# A helical minibinder against a LysR-family regulator

The starting design was a 90-residue minibinder that laid its first and third helices against a LysR-family DNA-binding transcriptional regulator from Eubacteriales.

Target: MDIKTLKYFLQICKDGSFSKASKNLYISQQGLSKAIGNLEKELNVPLFNRNSSGNELTKYGQYLQNKAISIVYQFDILDKGIKSMINENKVHLKIGVSFGVLNALSLDIINEFKILYPDIVLNIKEYTDFKCEEAVLNNKVDLGFAISHFDESLFNSRFVKSENLYAIVNKNHHLCNLKEMKFEDLKDEKIIINSNKSKLRHNFLIKCLENKFDPNIYIESDEMILIHDLSKRDEGIGISIDFAHTPTCKIRYIPFKDSTFTWDINMITKKNKIIASNLQAFIDYILEKTKTI

Starting binder: GPEGSRRIVRELVEALEKMWRYAYYGAELYGLTAEEGLRLAEEAVDKFERQVQDYIRDENPSPEEREAALILAELLRRFFEEVKADVRAQ

The two are predicted to dock like this:
């Protein structure tokens, strides 16, 4: 008598028939019936009444059901406990990411790392831009994917990738046909952009002040997809990266003439942090996978 | 000259970044109280205003360059007052 056979028995009890249980167990009904027959032979008692549709228990079956539930439960606790001890011996890397970064880098890069380094568990959490920096400083994460610029007295940074920023303009807007957007073109326009929790917002403000105007921030949202949707509805001009890369007949993504207005993804660590070998392997992997992009 | 004007813009950028980090994220990044953050933010604005006065005094910019620098100092101060009000409303 073994745990596998007890699980088979309990499945029949749950499903009410050998046919349904065999389907749920992914075995033949003949195989299931043989396993139960062997169990009944070993115990020298019938567990099911032979004249029923296959689910009526004898008094011995009722006794076995009541006891087997506890036995199978305790076995599952043991099995999960051992597996939990194995998982606790793996190296865990805690990674913070600013919103938008996973879309820009692709999850395929992360999934490939997991295949190459199966003994490393990546724990990834998304943050707003400055909460990502805080998470690094307060050791909530080992490394952050964060957006330029950084206080160099607090962080070491490693450039990963640059994304273009766009003015997102409805096809009916009078600026729709511009090939390039100048910051001066936005002086009298309604702007839809991230909140002041985002470096995108601050970098945009810096460019507007360099061009000697204070922009009209009409709507703010920390959800970049909502900025795209509001621009599509002609509620104003959105300022964001292009996550979708999907042409649409209702909006245009107009690049800025100023090529220095970019969204730059970096890996940051706390200044003077000693980088453990597994974290260094992750860093080197990311730099290799992104050096050609 | 053009070099002096470019330096004033770089100094504006530095002042904006310091002012903003201290005012909104002084607690998270530097362990400051809100009022300590606002004080350091204002010091960044004050420093830029002094840099503009030094530029005007020491480099004898054209009337147009002088006016542009004074406008940037005024815009930074007005932006700081908006930020201060926003922080205190929280």
């Amino acid at each position: 008598m073994d745990i596998k056979t007890l699980k088979y028995f309990l499945q029949i009890c749950k499903d009410g028939s050998f046919s349904k249980a065999s389907k749920n167990l992914y075995i033949s009904q003949q195989g299931l019936s043989k396993a139960i027959g062997n169990l009944e032979k070993e115990l020298n008692v019938p567990l099911f009444n032979r004249n029923s549709s296959g689910n009526e228990l004898t008094k011995y079956g009722q006794y076995l059901q009541n006891k087997a539930i506890s036995i199978v439960y305790q076995f599952d606790i043991l099995d999960k406990g051992i597996k939990s001890m194995i998982n606790e011996n793996k190296v865990h890397l805690k990674i913070g990411v600013s919103f938008g970064v996973l879309n820009a880098l692709s999850l395929d890069i992360i999934n490939e790392f997991k295949i190459l380094y199966p003994d490393i568990v990546l724990n990834i959490k998304e943050y707003t831009d400055f909460k990502c920096e805080e998470a690094v400083l307060n050791n909530k994460v080992d490394l952050g994917f964060a957006i330029s610029h950084f206080d160099e007295s607090l962080f070491n940074s490693r450039f990963v990738k640059s994304e273009n920023l766009y003015a997102i303009v409805n096809k009916n807007h009078h600026l729709c046909n511009l090939k390039e957007m100048k910051f001066e073109d936005l002086k009298d326009e309604k702007i839809i952009i991230n909140s002041n929790k985002s470096k995108l917002r601050h970098n945009f403000l810096i460019k507007c002040l360099e061009n000697k105007f204070d922009p009209n921030i009409y709507i703010e949202s920390d959800e970049m997809i909502l900025i795209h949707d509001l621009s599509k509805r002609d509620e104003g001009i959105g300022i964001s990266i292009d996550f979708a890369h999907t042409p649409t007949c209702k909006i245009r993504y107009i690049p800025f003439k100023d090529s220095t207005f970019t969204w730059d993804i970096n890996m940051i660590t706390k200044k003077n942090k000693i980088i453990a070998s597994n974290l260094q392997a992750f860093i080197d992997y990311i730099l290799e996978k992104t050096k050609t992009i | 000259g053009p070099e002096g004007s470019r330096r004033i813009v770089r100094e504006l950028v530095e002042a904006l970044e310091k002012m903003w980090r201290y005012a909104y994220y002084g607690a998270e990044l530097y362990g400051l109280t809100a009022e300590e953050g606002l004080r350091l933010a204002e010091e960044a604005v004050d420093k830029f205003e002094r840099q503009v006065q030094d530029y005007i005094r020491d480099e004898n910019p054209s009337p147009e360059e002088r006016e542009a620098a004074l406008i940037l100092a005024e815009l930074l101060r007005r932006f700081f007052e908006e930020v201060k009000a926003d922080v205190r409303a929280q």

Helix 1 ran along the target's Glu210, Leu209, Ile206 and His202, then reached a patch around Phe130, Glu133 and Leu154. Helix 3 lay against the target's Leu205 and Lys212. All structures and outcomes here were computed, not measured. Each trial mutated the best binder so far, called the parent; residues numbered above 90 belong to the target.

1. W20S/L29K replaced a tryptophan resting on target His202 and a leucine against Glu133. Honestly, the mutant looked like a large step backward in the prediction. It could not be placed reliably, so there were no new contacts to read. Losing two hydrophobic side chains was a plausible cause, though their shares could not be separated.

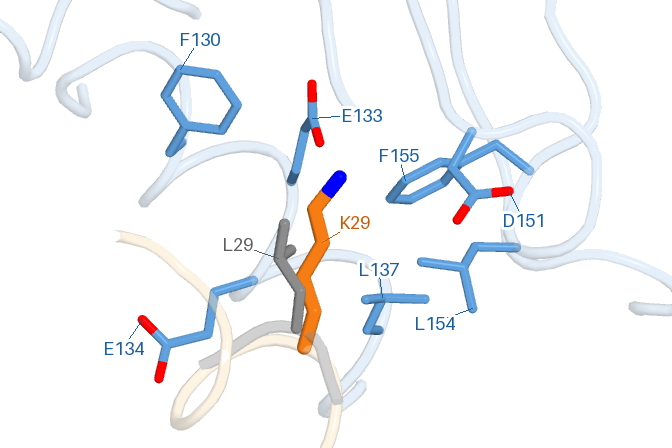
L29K laid onto the parent's pose near target Glu133, Leu137 and Leu154, with the old side chain gray, the new one orange and target residues blue. Each close-up shows one of several predicted models, with close polar atoms joined by dashes; only those that persist from model to model count as bonds in the text.

2. L72A/L75I changed two helix 3 leucines: Leu72 grazed target Leu209 and Lys212, and Leu75 leaned on Lys212. According to the prediction, the pair made the binder worse at holding the target. Its position was uncertain, but shortening one side chain and moving the other's branch point may have loosened this edge.

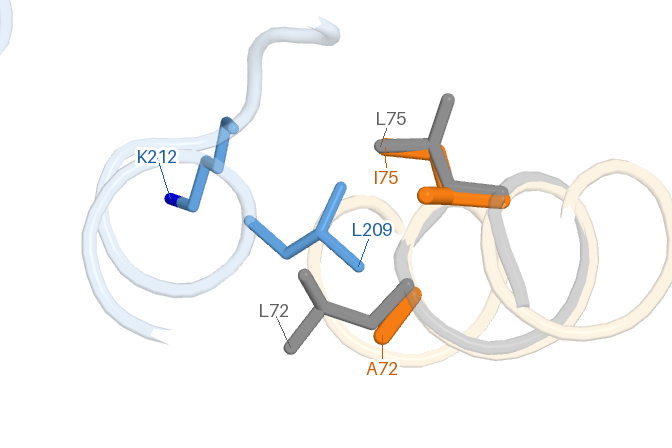
L72A/L75I laid onto the parent's pose beside target Leu209 and Lys212.

3. E28Y/L29Y replaced Glu28, which formed a salt bridge with target Lys131 and touched Glu134, and Leu29, which lay against Glu133. My guess from the modelling was that it weakened binding greatly. No dependable arrangement emerged; two adjacent aromatic rings may have been too bulky for this patch.

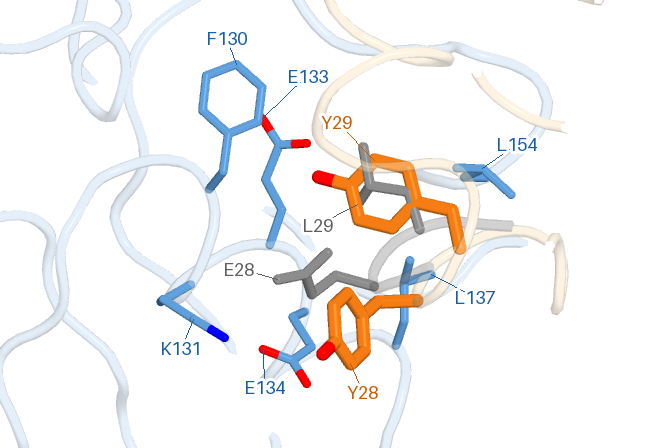
E28Y/L29Y laid onto the parent's pose near target Lys131, Glu133 and Glu134.

4. L16A/E17F altered Leu16, seated on target Ile206 and Leu209, and Glu17, which only brushed His149 and Ile206. Predicted association was strongly favored over the parent, and both mutations were carried forward. Phe17 settled against His149 and Ile206, while Ala16 made only light contact. Binder Leu12, Trp20 and Leu75 gained contacts with Leu209, Ile206 and Phe213, respectively, although Arg21 lost its hydrogen bond to the His149 backbone. The smaller alanine may have let the helices sit closer, but the new ring could also have contributed.

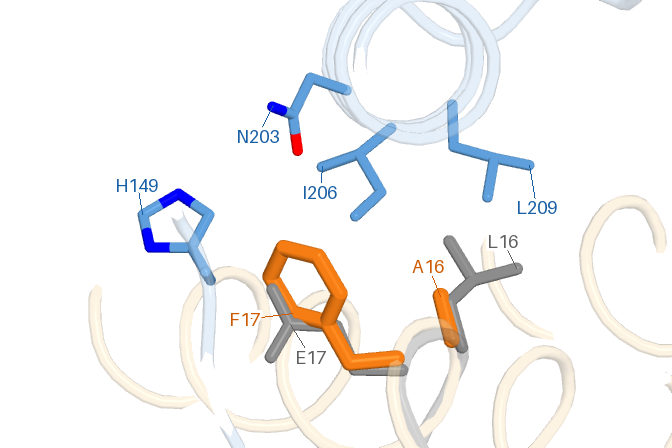
L16A/E17F with target His149, Ile206 and Leu209.

5. A16F/R21K/L29M changed Ala16, just reaching target Ile206 and Leu209, along with Arg21 and Leu29, which now lay on Asp151 and Leu137. In the model, this mutant looked like a major setback. It had no trustworthy placement. I suspected that phenylalanine crowded the target helix, though either of the milder mutations might also have mattered.

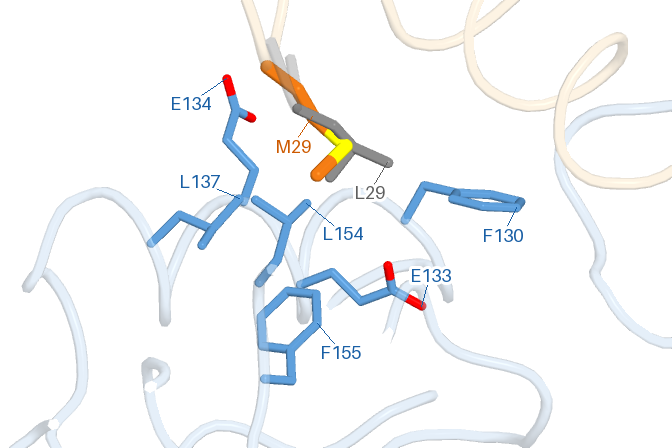
L29M laid onto the parent's pose among target Phe130, Leu137 and Leu154.

6. L29R/Y30G/F79N replaced Leu29 on target Leu137; Tyr30, which hydrogen-bonded to Asp151 and covered Leu154; and Phe79, which spanned Leu205, Leu209 and Asp214. The prediction made this binder far worse at holding the target. Arg29 still reached Leu137, but Gly30 and Asn79 made no lasting contact, and Glu28 left Glu134. Stripping a ring from each helix probably outweighed the contacts that Phe17 and Arg21 gained.

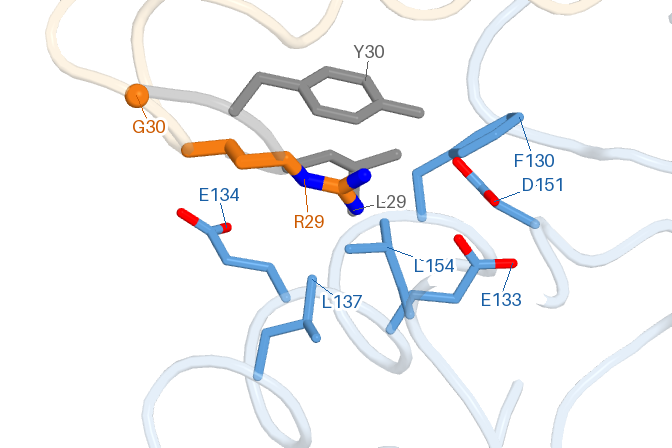
L29R/Y30G with target Leu137, Asp151 and Leu154.

7. Y25Q/L29V changed Tyr25, which lay on target Phe130 and hydrogen-bonded to the backbone of Asn196 and Lys197, and Leu29, on Leu137. My reading of the prediction was that binding weakened sharply. Gln25 touched Phe130 and bonded to its backbone, and Val29 kept Leu137, but Glu28 lost its Lys131 salt bridge and sat near the like-charged Glu134. The shorter, β-branched valine may have seated this end poorly, although its effect was not isolated.

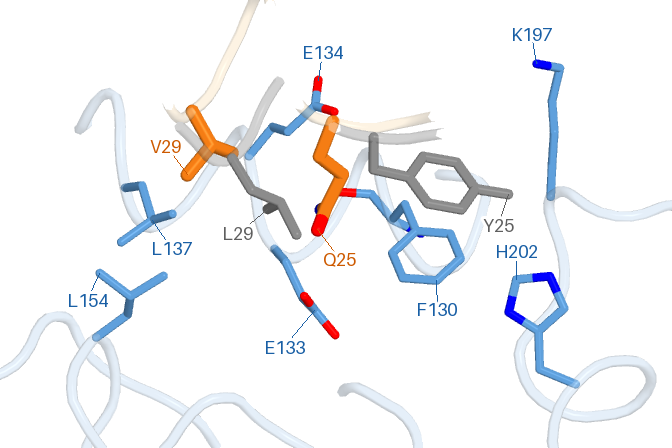
Y25Q/L29V with target Phe130, Leu137 and Lys197.

8. L29S alone replaced the leucine against target Leu137. For this binder, computed association was strongly disfavored relative to the parent. Serine scarcely reached Leu137, and no other contacts changed. The patch evidently needed leucine's nonpolar bulk and perhaps its shape, which could partly explain the earlier losses involving position 29.

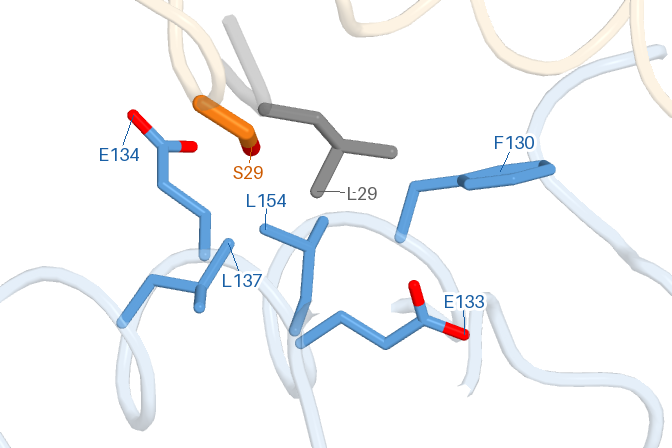
L29S with target Phe130, Leu137 and Leu154.

9. A16V/F17L/L72M altered Phe17, on target His149 and Ile206, and two residues at the fringe of Leu209, Ala16 and Leu72. Frankly, the modelled mutant looked like a long step backward. Val16 met Ile206, Leu17 kept both partners and Met72 reached Glu210. However, Phe79 lost Leu209 and Asp214, and Tyr25 lost its bond to Lys197. Extra bulk at position 16 may have shifted the binder, though the other mutations could share the blame.

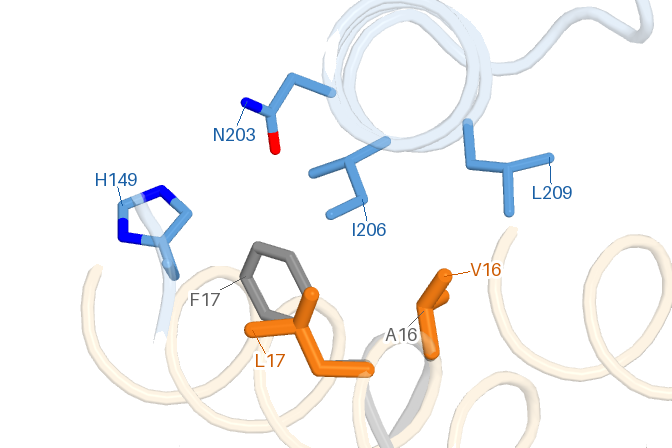
A16V/F17L with target His149, Ile206 and Leu209.

10. E82K reversed the charge of a helix 3 glutamate lying close to target Asp214. According to the prediction, it made the binder better at holding the target, and it was kept. Lys82 formed a salt bridge with Asp214. With only one mutation involved, exchanging repulsion for attraction was the likely explanation.

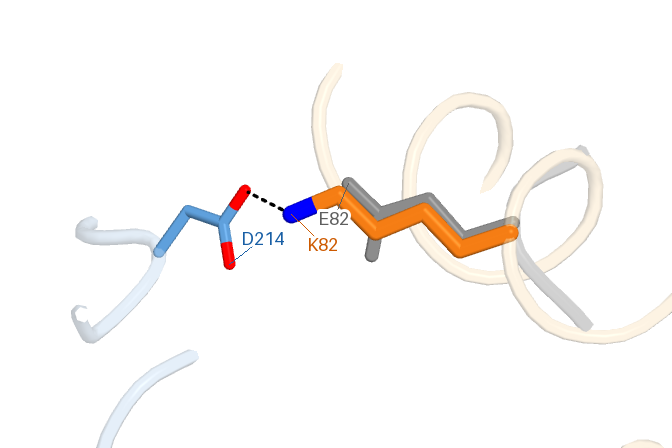
E82K with target Asp214.

11. F17E/W20Y replaced Phe17, then resting on target His149, and Trp20, on His202 and Leu205. My guess, going by the model, was that it strengthened binding, and it became the parent. Glu17 contacted His149 and Ile206, while Tyr20 kept tryptophan's partners and added Ile206. Tyr25 also gained His202, and Leu72 gained Lys212. The smaller ring at position 20 may have fitted the target helix better, but neither mutation was tested alone.

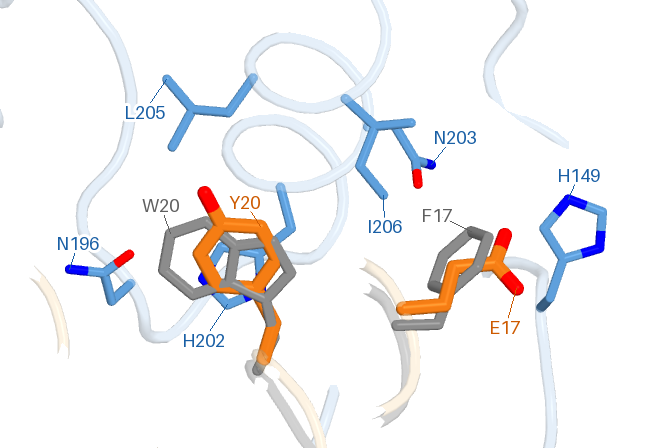
F17E/W20Y with target His149, His202, Leu205 and Ile206.

12. E17I/Y25G/R78K changed Glu17, on target His149 and Ile206; Tyr25, which touched Phe130, Lys197 and His202 and bonded to the Asn196 backbone; and Arg78, paired with Asp214. Predicted association was favored over the parent, and all three were retained. Ile17 lay on His149, Lys78 kept the salt bridge, and Gly25 only skimmed Phe130. Meanwhile Arg21 bonded to the Phe150 backbone, Glu28 reached Phe130 and Leu29 met Glu133. Removing the ring possibly let its neighbors settle, though the credit could not be assigned.

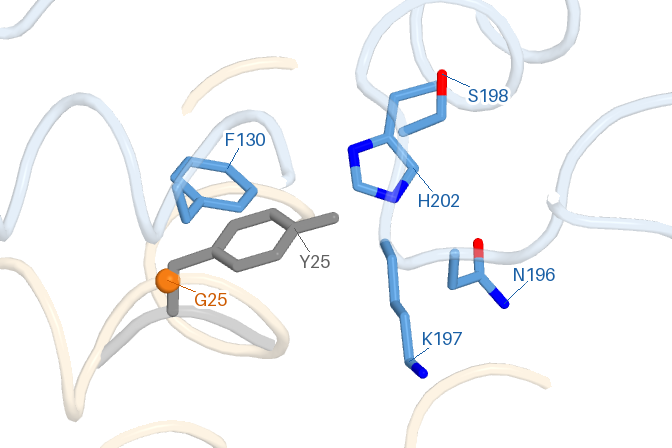
Y25G with target Phe130, Asn196, Lys197 and His202.

13. Y20D/Y24H replaced Tyr20, across target His202, Leu205 and Ile206, and Tyr24, which hydrogen-bonded to Asn196 and touched His202. Honestly, the computed result looked like a severe step backward. Asp20 bonded to His202 and His24 to Asn196, but the tyrosines' wider contacts disappeared. Leu29 also lost Leu154, Phe79 lost Asp214, and Asp86 lost its bond to Asn196. Hydrogen bonds apparently could not substitute for broad aromatic coverage.

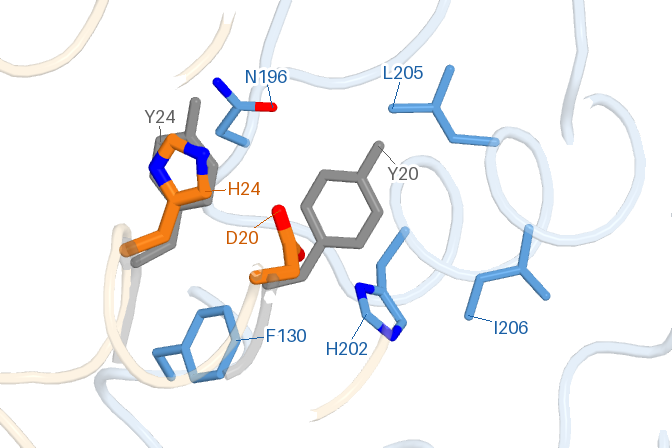
Y20D/Y24H with target Asn196, His202, Leu205 and Ile206.

14. V13E/E28G changed Val13, against target Ile206 and Glu210, and Glu28, which paired with Lys131 and touched Phe130 and Glu134. The prediction left the binder about as good at holding the target, so the parent stayed. Glu13 kept Ile206 but faced Glu210's like charge, and Gly28 gave up the salt bridge. New contacts from Arg21 and Tyr24 to Phe130, and from Leu29 to Leu137, may have compensated.

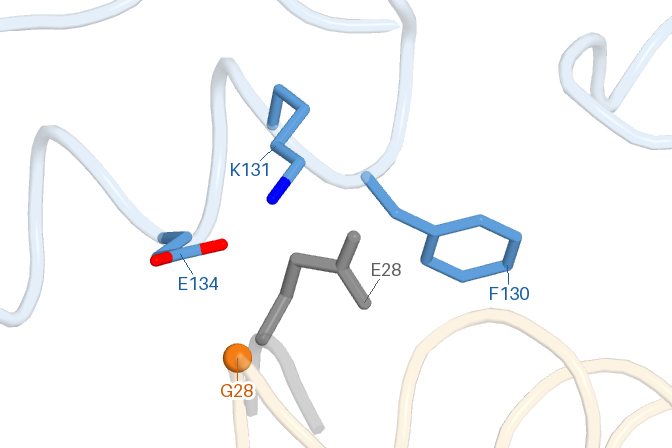
E28G with target Phe130, Lys131 and Glu134.

15. Y20F/F79R removed the hydroxyl from Tyr20, on target His202, Leu205 and Ile206, and replaced Phe79, on Leu205, Leu209 and Asp214. From the model, I expected essentially unchanged binding, and neither mutation was kept. Phe20 held the same partners, suggesting that the ring mattered most. Arg79 retained Leu205 and paired with Asp214, but approached target Arg201, while Lys78 lost its own bridge and Leu72 left Lys212. These effects plausibly cancelled.

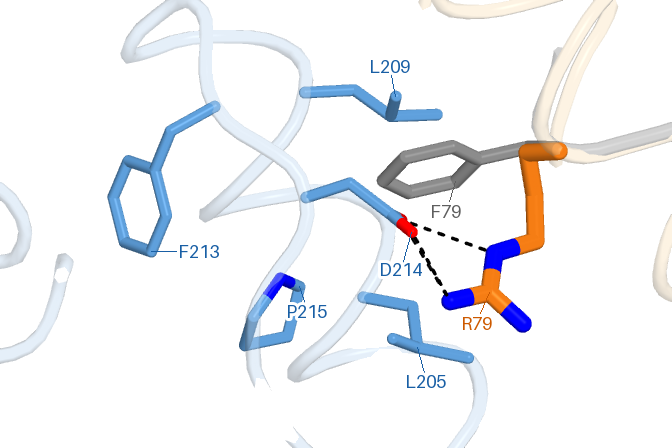
F79R with target Leu205, Leu209 and Asp214.

16. L76F enlarged a leucine that hardly reached target Leu209. For this binder, predicted association was on par with the parent, which remained in place. Phe76 made fuller contact with Leu209, and the contacts did not explain why that brought no benefit.

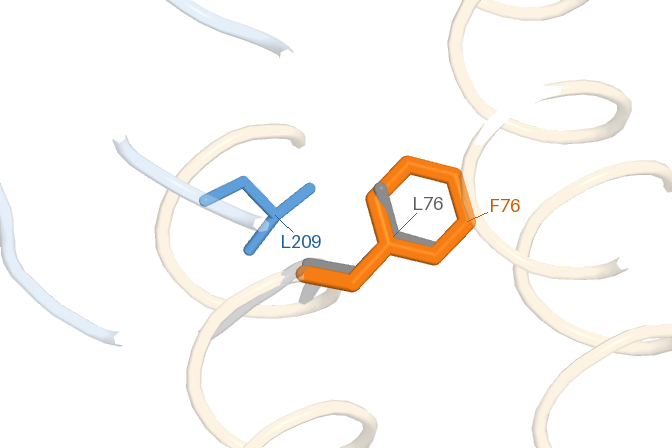
L76F with target Leu209.

The best design came from trial 12, carried L16A/E17I/W20Y/Y25G/R78K/E82K, and ranked far above the start, with a confidently predicted interface.

Final binder: GPEGSRRIVRELVEAAIKMYRYAYGGAELYGLTAEEGLRLAEEAVDKFERQVQDYIRDENPSPEEREAALILAELLRKFFEKVKADVRAQ

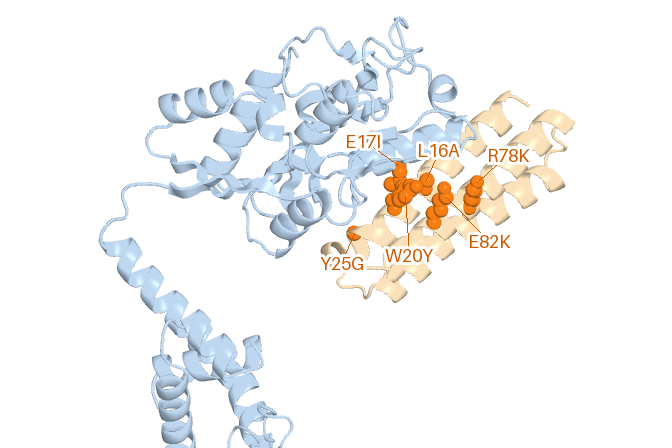
The final complex, with the target pale blue, the binder pale orange and side chains that differ from the start as orange spheres.

On helix 1, the predictions favored alanine at 16 facing target Ile206, aromatic rings at 20 and 24 covering His202 and its surroundings, and Tyr30 against Asp151 and Leu154. Leucine at 29, finally nestled among Phe130, Glu133, Leu154 and Phe155, was the clearest preference, since every variant lacking it ranked far lower. Position 17 accepted varied chemistry, and glycine was tolerated at 25 and 28 alongside other mutations. On helix 3, they favored Leu75 and Phe79 around target Leu209, with positive side chains at 78 and 82 facing Asp214. They argued against an acid at 82 and, less directly because the mutations came in groups, against bulk at 16 or trading the rings at 20, 30 and 79 for small side chains.